The surface this nanobody covers is a methionine-rich patch of helices and loops, edged with charged side chains, on a putative zinc ribbon domain-containing protein. Every structure and binding effect described here is computed rather than measured.

Target sequence: MDQTTKQMCESCGMPTDDKTSSKFDTRYCIYCQDQNTRVLKSKKEVREGSIQAAMRLMNKSRKEAEKMADEMMSKLPRWQTQKRIS

Starting nanobody, the first running best: QWQLVESGGGLVQAGGSLRLSCTASGFKLSHYMVGWYRQTAGNEREWVAFIYSPLFTFYADSVKGRFTISRDNAKNTVYLQMNSLKPEDTAVYYCATYRPKGGTLEAYWGQGTPVTVSS

In silico complex, binder last:
């Protein structure tokens, strides 16, 4: 069963479907990759979005939301691989 | 149309268990994060649990170790297994999902299922 491989944004962890996946790169959602410029949000921008979602949706303080966002992002593919490409 | 329907609530004695169900129609729930919330009269809704994606589940401190969120994709359903229930868990339980829309998240709520835990 491979239910996990195409169900989330590799940048922010949000679940995706055919309408919310980027048309330029299906690893990412339309909120992480601009659909006009193809530019990906920076790590700082993705982190801030995740913090705001945790505060709004889970009633977390900002300090708690920062900790959760950092832990979650450390497990996402976009942020795990950097030096193996070259 | 997107709909969420909760079920499985009822009256249970302290120490007992209940399993709540959140069944979606009009879309595939497995593609969206799902949260459980609860509310007592006169209070704001309190977050209980989230399943973001197959890899990420989160729980409020008050329910960790007692509640488990899970999903059954074949039934388009998310569950909240509630064990070791306490009177403090008495509330109306709601499931919600969130659709990205215009840079924000638009919430879709069920109508709620009441849970009463007697001492």

Numbering is sequential along each chain and follows no antibody scheme.

What does M33I do in CDR1? It is predicted to be tolerated, and the running best stays as it is. Binder Met33 lies against target Pro15 and Leu57, while isoleucine meets Met14 and Pro15. One hydrophobic contact seems to stand in for another.

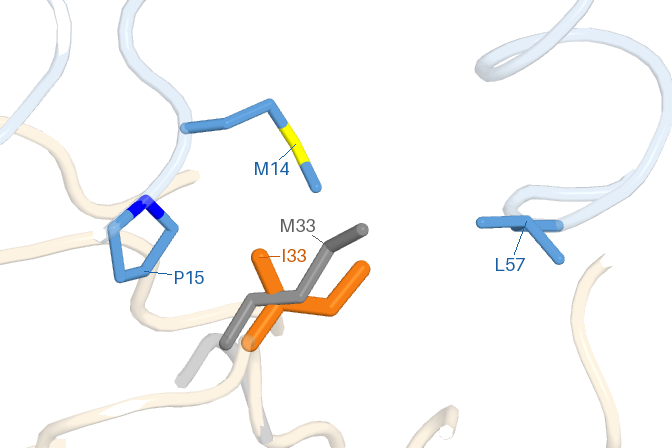
M33I beside target Met14, Pro15 and Leu57, with the old side chain gray, the new one orange and target residues blue. Dashes in these pictures mark polar contacts in a single prediction; the text goes by what most predictions agree on, which may be fewer bonds.

How does S30E+Y32E+F50K+Y52F fare? Predicted affinity decreases sharply, and the variant is dropped. Beforehand, binder Phe50 covers target Leu57 and Met58, and binder Tyr52 meets target Met72, while positions 30 and 32 make little contact. The variant cannot be placed reliably, so a penalty for bringing charges near hydrophobic residues is only an inference.

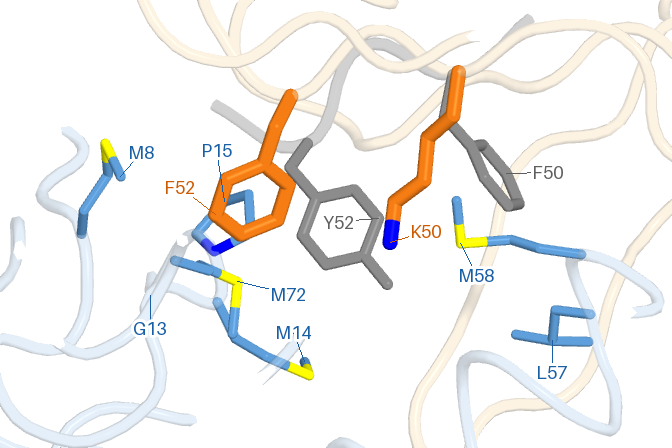
F50K+Y52F with target Met14, Leu57, Met58 and Met72.

What about M33D+P54G+K101D? This is predicted to be very damaging and is not kept. Binder Met33 originally touches target Pro15 and Leu57, and binder Pro54 touches target Thr4; position 101 has no steady partner. No dependable complex emerges, though burying aspartate in methionine's nonpolar niche is a plausible cost.

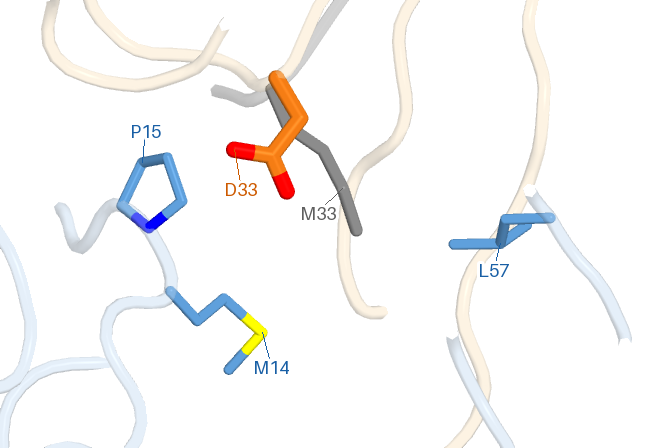
M33D with target Met14, Pro15 and Leu57.

What happens with P100R in CDR3? Predicted affinity increases, making this the running best. Both proline and arginine rest against target Tyr31. Arginine's flat, positively charged end can interact favorably with an aromatic ring, and removing proline may free the loop, but the contacts do not settle the cause.

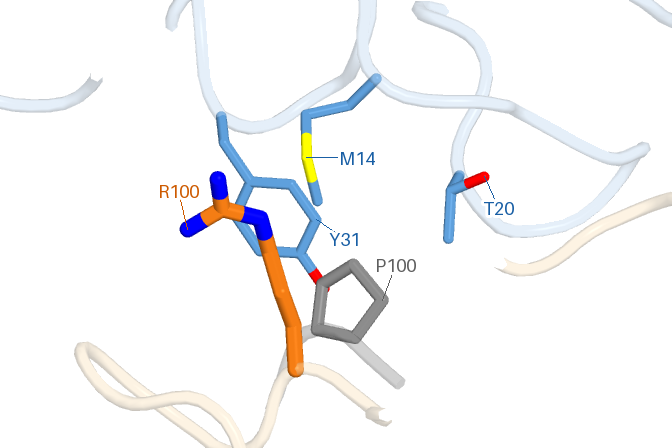
P100R with target Met14, Thr20 and Tyr31.

How does H31F+Y32R+F58V compare? It brings a large decrease in predicted affinity and is discarded. In the running best, binder His31 meets target Asp17, with Tyr32 of the binder just grazing that loop, and binder Phe58 lies on target Met58 and Met68. Valine may be too short for those methionines, although the variant's placement is uncertain.

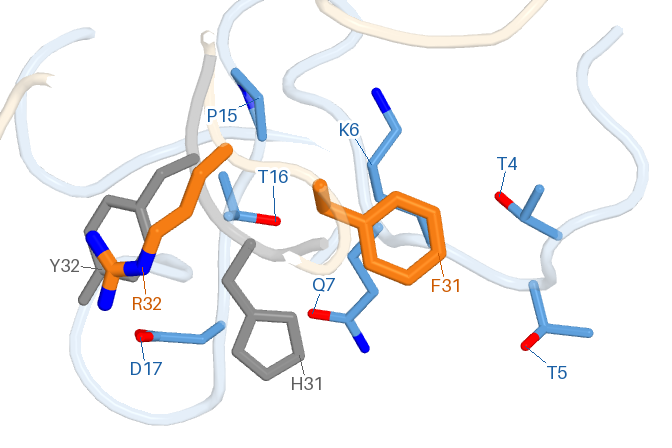
H31F+Y32R, laid onto the earlier design's pose, near target Pro15, Thr16 and Asp17.

What follows from P54L+F58L+Y98R? The set is predicted to be severely damaging and is left behind. Binder Pro54 has no steady contact by now, but Phe58 covers target Met58 and Met68, and binder Tyr98 sits on target Leu57. Losing both rings may disrupt this packing; there is no trustworthy arrangement to confirm it.

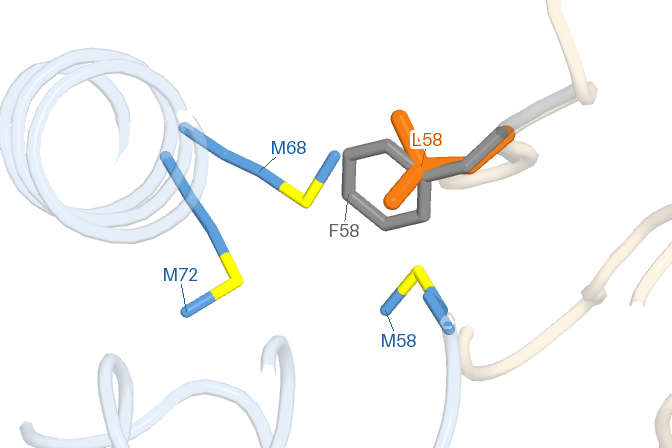
F58L with target Met58, Met68 and Met72.

And F56R+Y98W+L105Y? Predicted affinity decreases steeply, so the running best stands. Binder Phe56 nestles among target Met8, Met72, Lys75 and Leu76, while binder Tyr98 and Leu105 share target Leu57. The variant finds no convincing position. Charge in the first site or crowding in the second could be responsible.

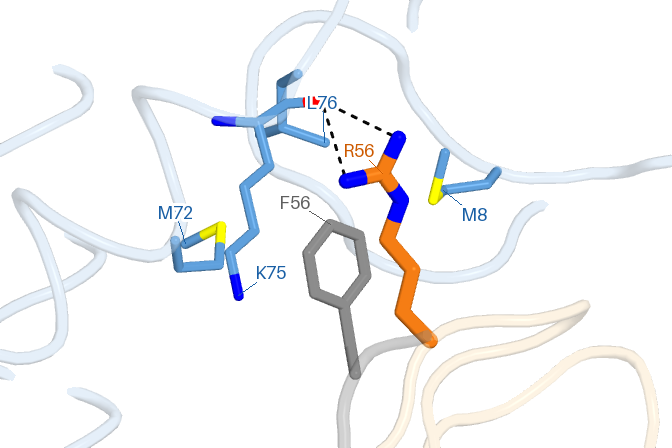
F56R with target Met8, Met72, Lys75 and Leu76.

What does S30R+H31S+V34T do in CDR1? It is predicted to be advantageous and becomes the running best. Binder Arg30 reaches target Thr5, where serine only brushes target Pro15. Binder Ser31 keeps histidine's contact with target Asp17, and position 34 stays off the interface. Elsewhere, the backbone of binder Leu105 gains a hydrogen bond to target Arg56, and CDR2 packing extends. The whole nanobody may settle better, but no single substitution can be credited.

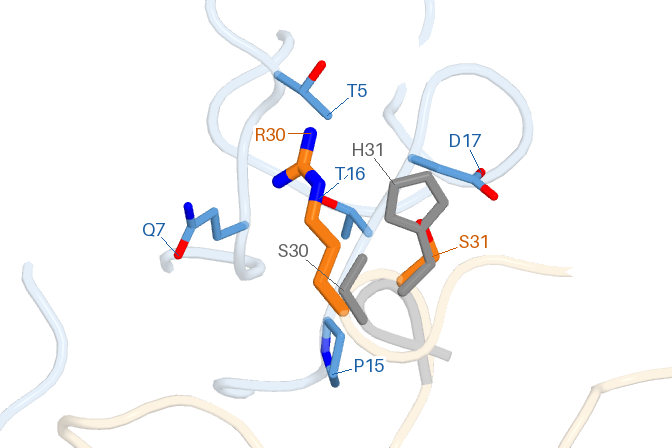
S30R+H31S with target Thr5, Pro15 and Asp17.

How does S31L+F58I+R100F turn out? A large decrease in predicted affinity rules it out. The original binder side chains meet target Asp17, a methionine cluster and Tyr31, respectively. With no reliable model of the new contacts, likely suspects include a nonpolar leucine beside an acid and the loss of the ring at position 58.

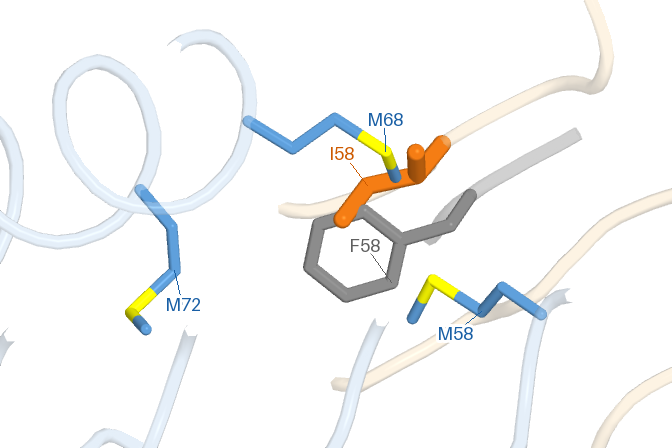
F58I with target Met58, Met68 and Met72.

What does Y98E do alone? It is predicted to be damaging and is not adopted. Glutamate in CDR3 still touches target Leu57, but binder Met33 shifts from that leucine to target Pro15, which binder Tyr52 no longer reaches. A carboxylate probably makes a poorer cover for leucine than an aromatic ring does.

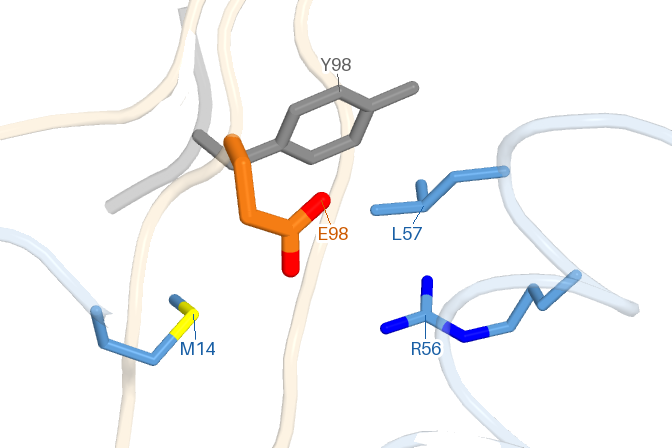
Y98E with target Met14, Arg56 and Leu57.

Where does Y52V+F56L+Y98W lead? Predicted affinity decreases, and the variant is set aside. Binder Tyr52 spans target Gly13, Met14, Pro15 and Met72, whereas valine keeps only Pro15. Binder Leu56 loses phenylalanine's contacts and merely grazes target Gly13. Binder Trp98 adds target Arg56 to Leu57, apparently without making up for the lost CDR2 packing.

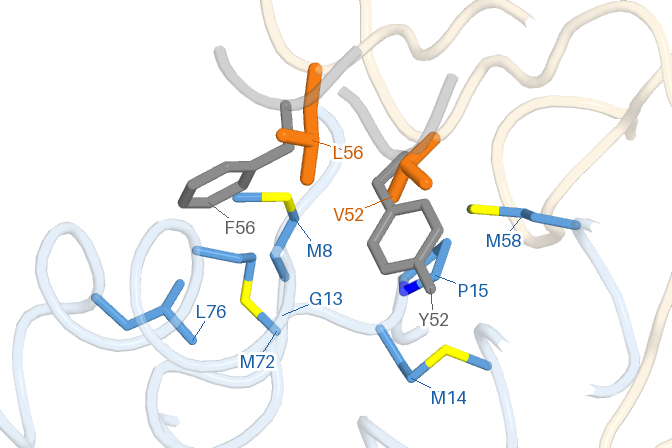
Y52V+F56L with target Met8, Gly13, Pro15, Met72 and Leu76.

What is the effect of Y32F+Y52I+P54G+Y98F? Predicted affinity increases, and all four substitutions enter the running best. Binder Ile52 narrows tyrosine's footprint to target Met14, and binder Phe98 stays on target Leu57, which binder Met33 leaves. Position 32 remains marginal and position 54 has no steady partner. These contacts do not explain the gain, though they suggest that the tyrosine hydroxyls are dispensable.

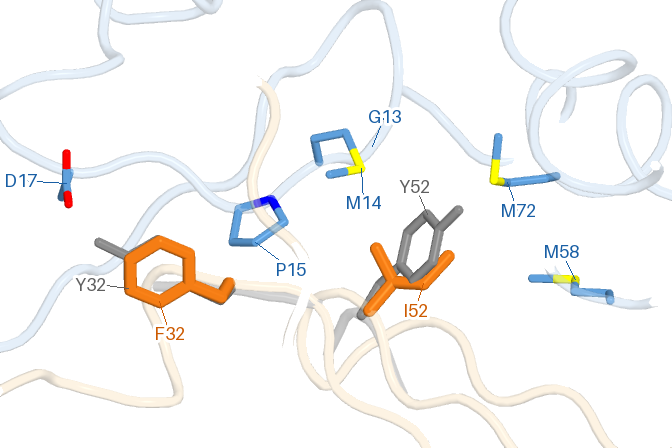
Y32F+Y52I with target Met14, Pro15, Asp17 and Met72.

What does F50S change in CDR2? Predicted affinity is about the same, and the running best is retained. Binder Phe50 lies on target Leu57 and Met58, while serine only skims Met58. Binder Met33 regains target Leu57, which may compensate for the missing ring.

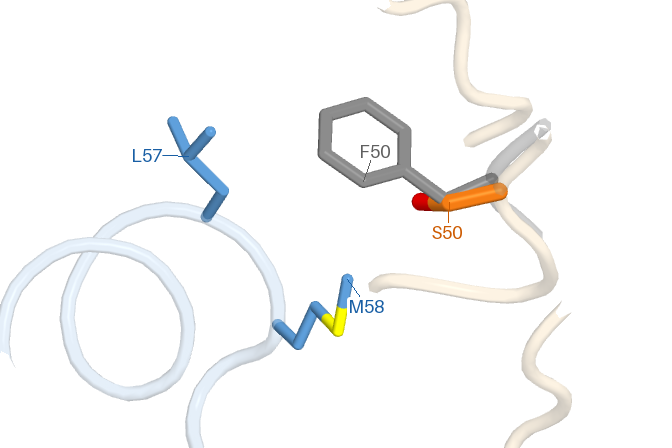
F50S with target Leu57 and Met58.

How does K28N+I52M+F98E perform? It is predicted to be damaging and goes no further. Binder Met52 adds target Gly13 and Met72 to isoleucine's Met14 contact, and position 28 stays clear of the target. Binder Glu98 replaces the ring against target Leu57 and is the likeliest cause, given the result for Y98E alone.

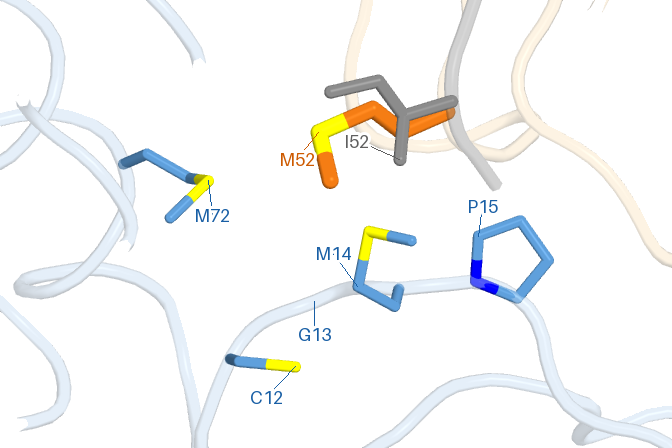
I52M with target Gly13, Met14 and Met72.

What comes of F50S+T57I+F58Y? The combination is predicted to be advantageous and is carried forward as the running best. Binder Tyr58 preserves phenylalanine's packing on target Met58 and Met68, while binder position 57 has no steady contact before or after. Binder Ser50 again gives up target Leu57 as binder Met33 returns to it. Since F50S alone is neutral, the gain presumably involves T57I, F58Y or their interplay with it, for reasons the contacts do not reveal.

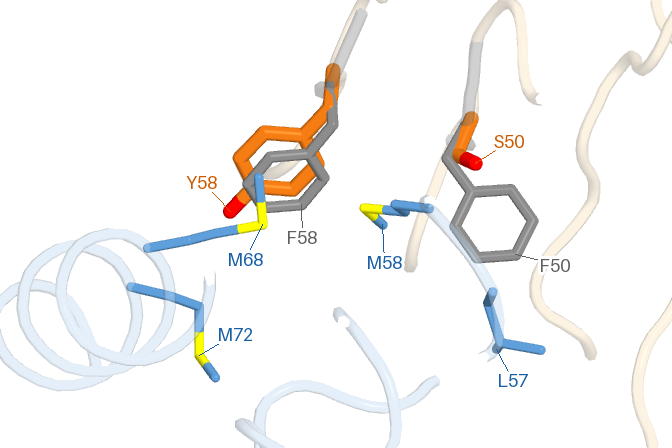
F50S+F58Y with target Leu57, Met58, Met68 and Met72.

What about S31E+I52L+L105D? Predicted affinity decreases greatly, and none is kept. Binder Ser31 hydrogen-bonds to target Asp17, whereas glutamate puts a like charge beside it. Binder Leu52 only brushes target Met14, which isoleucine packs against. Binder Asp105 forms a salt bridge with target Arg56 but loses leucine's backbone hydrogen bond there and its contact with target Leu57. Repulsion and looser packing probably outweigh the new ion pair.

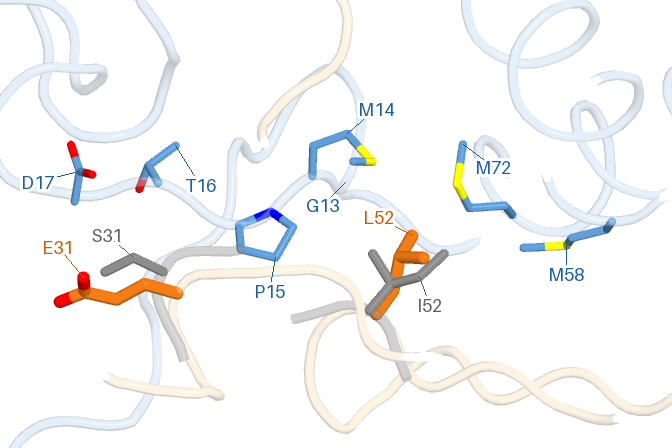
S31E+I52L with target Met14, Pro15, Asp17 and Met58.

How does M33W+F56S+T104W fare? It is predicted to be highly damaging, leaving the running best unchanged. Binder Trp33 adds target Ala53 and Met58 to methionine's Met14 and Leu57 contacts, and binder Trp104 loses threonine's faint contact with target Arg56. Binder Ser56 no longer reaches target Met8, Met72, Lys75 or Leu76. Vacating that site is a likely cost, though the bulk at position 33 may also matter.

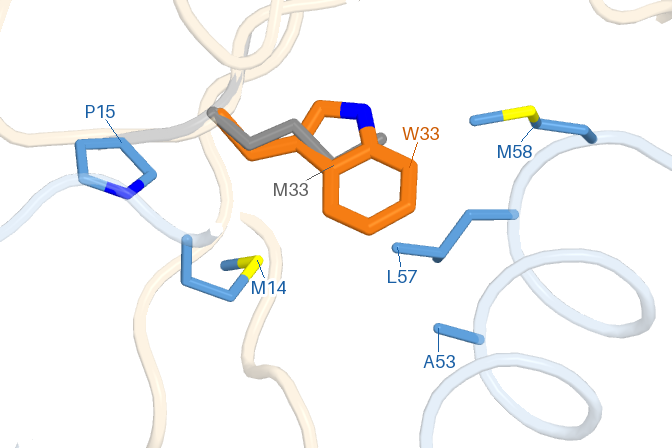
M33W with target Met14, Ala53, Leu57 and Met58.

The best design overall carries S30R+H31S+Y32F+V34T+F50S+Y52I+P54G+T57I+F58Y+Y98F+P100R. It is predicted to bind far better than the starting nanobody, and its interface is modelled with confidence.

Its sequence: QWQLVESGGGLVQAGGSLRLSCTASGFKLRSFMTGWYRQTAGNEREWVASIISGLFIYYADSVKGRFTISRDNAKNTVYLQMNSLKPEDTAVYYCATFRRKGGTLEAYWGQGTPVTVSS

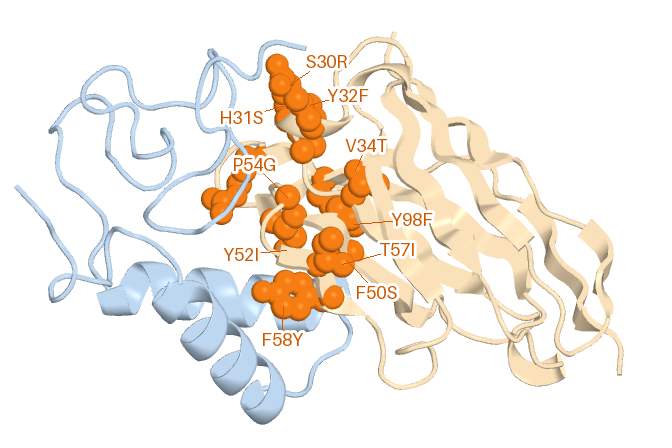
The whole final complex, with the target pale blue, the binder pale orange and side chains that differ from the start as orange spheres.

What does this target want from a binder? The predictions favor aromatic cover for its hydrophobic patch: binder Phe56 among target Met8, Met72, Lys75 and Leu76, tyrosine or phenylalanine at binder position 58 over target Met58 and Met68, and either of those rings at binder position 98 on target Leu57. The evidence for positions 56 and 58 comes only from combined substitutions. Binder Met33, Ile52 and Leu105 add aliphatic packing around target Met14 and Leu57, while position 50 can be as small as serine. In the framework, binder Tyr37 hydrogen-bonds to the backbone of target Leu57, and binder Trp47 rests on target Met58 and Lys60; neither is varied.

At the rim, the predictions favor a small hydrogen-bonding residue, binder Ser31, beside target Asp17, and binder Arg100 against target Tyr31, despite the nearby positive charge of target Lys41. They disfavor glutamate at binder position 98 and, less certainly, charges at positions 33, 50 or 56, an acid facing target Asp17, and any loss of the rings at binder positions 56 and 58.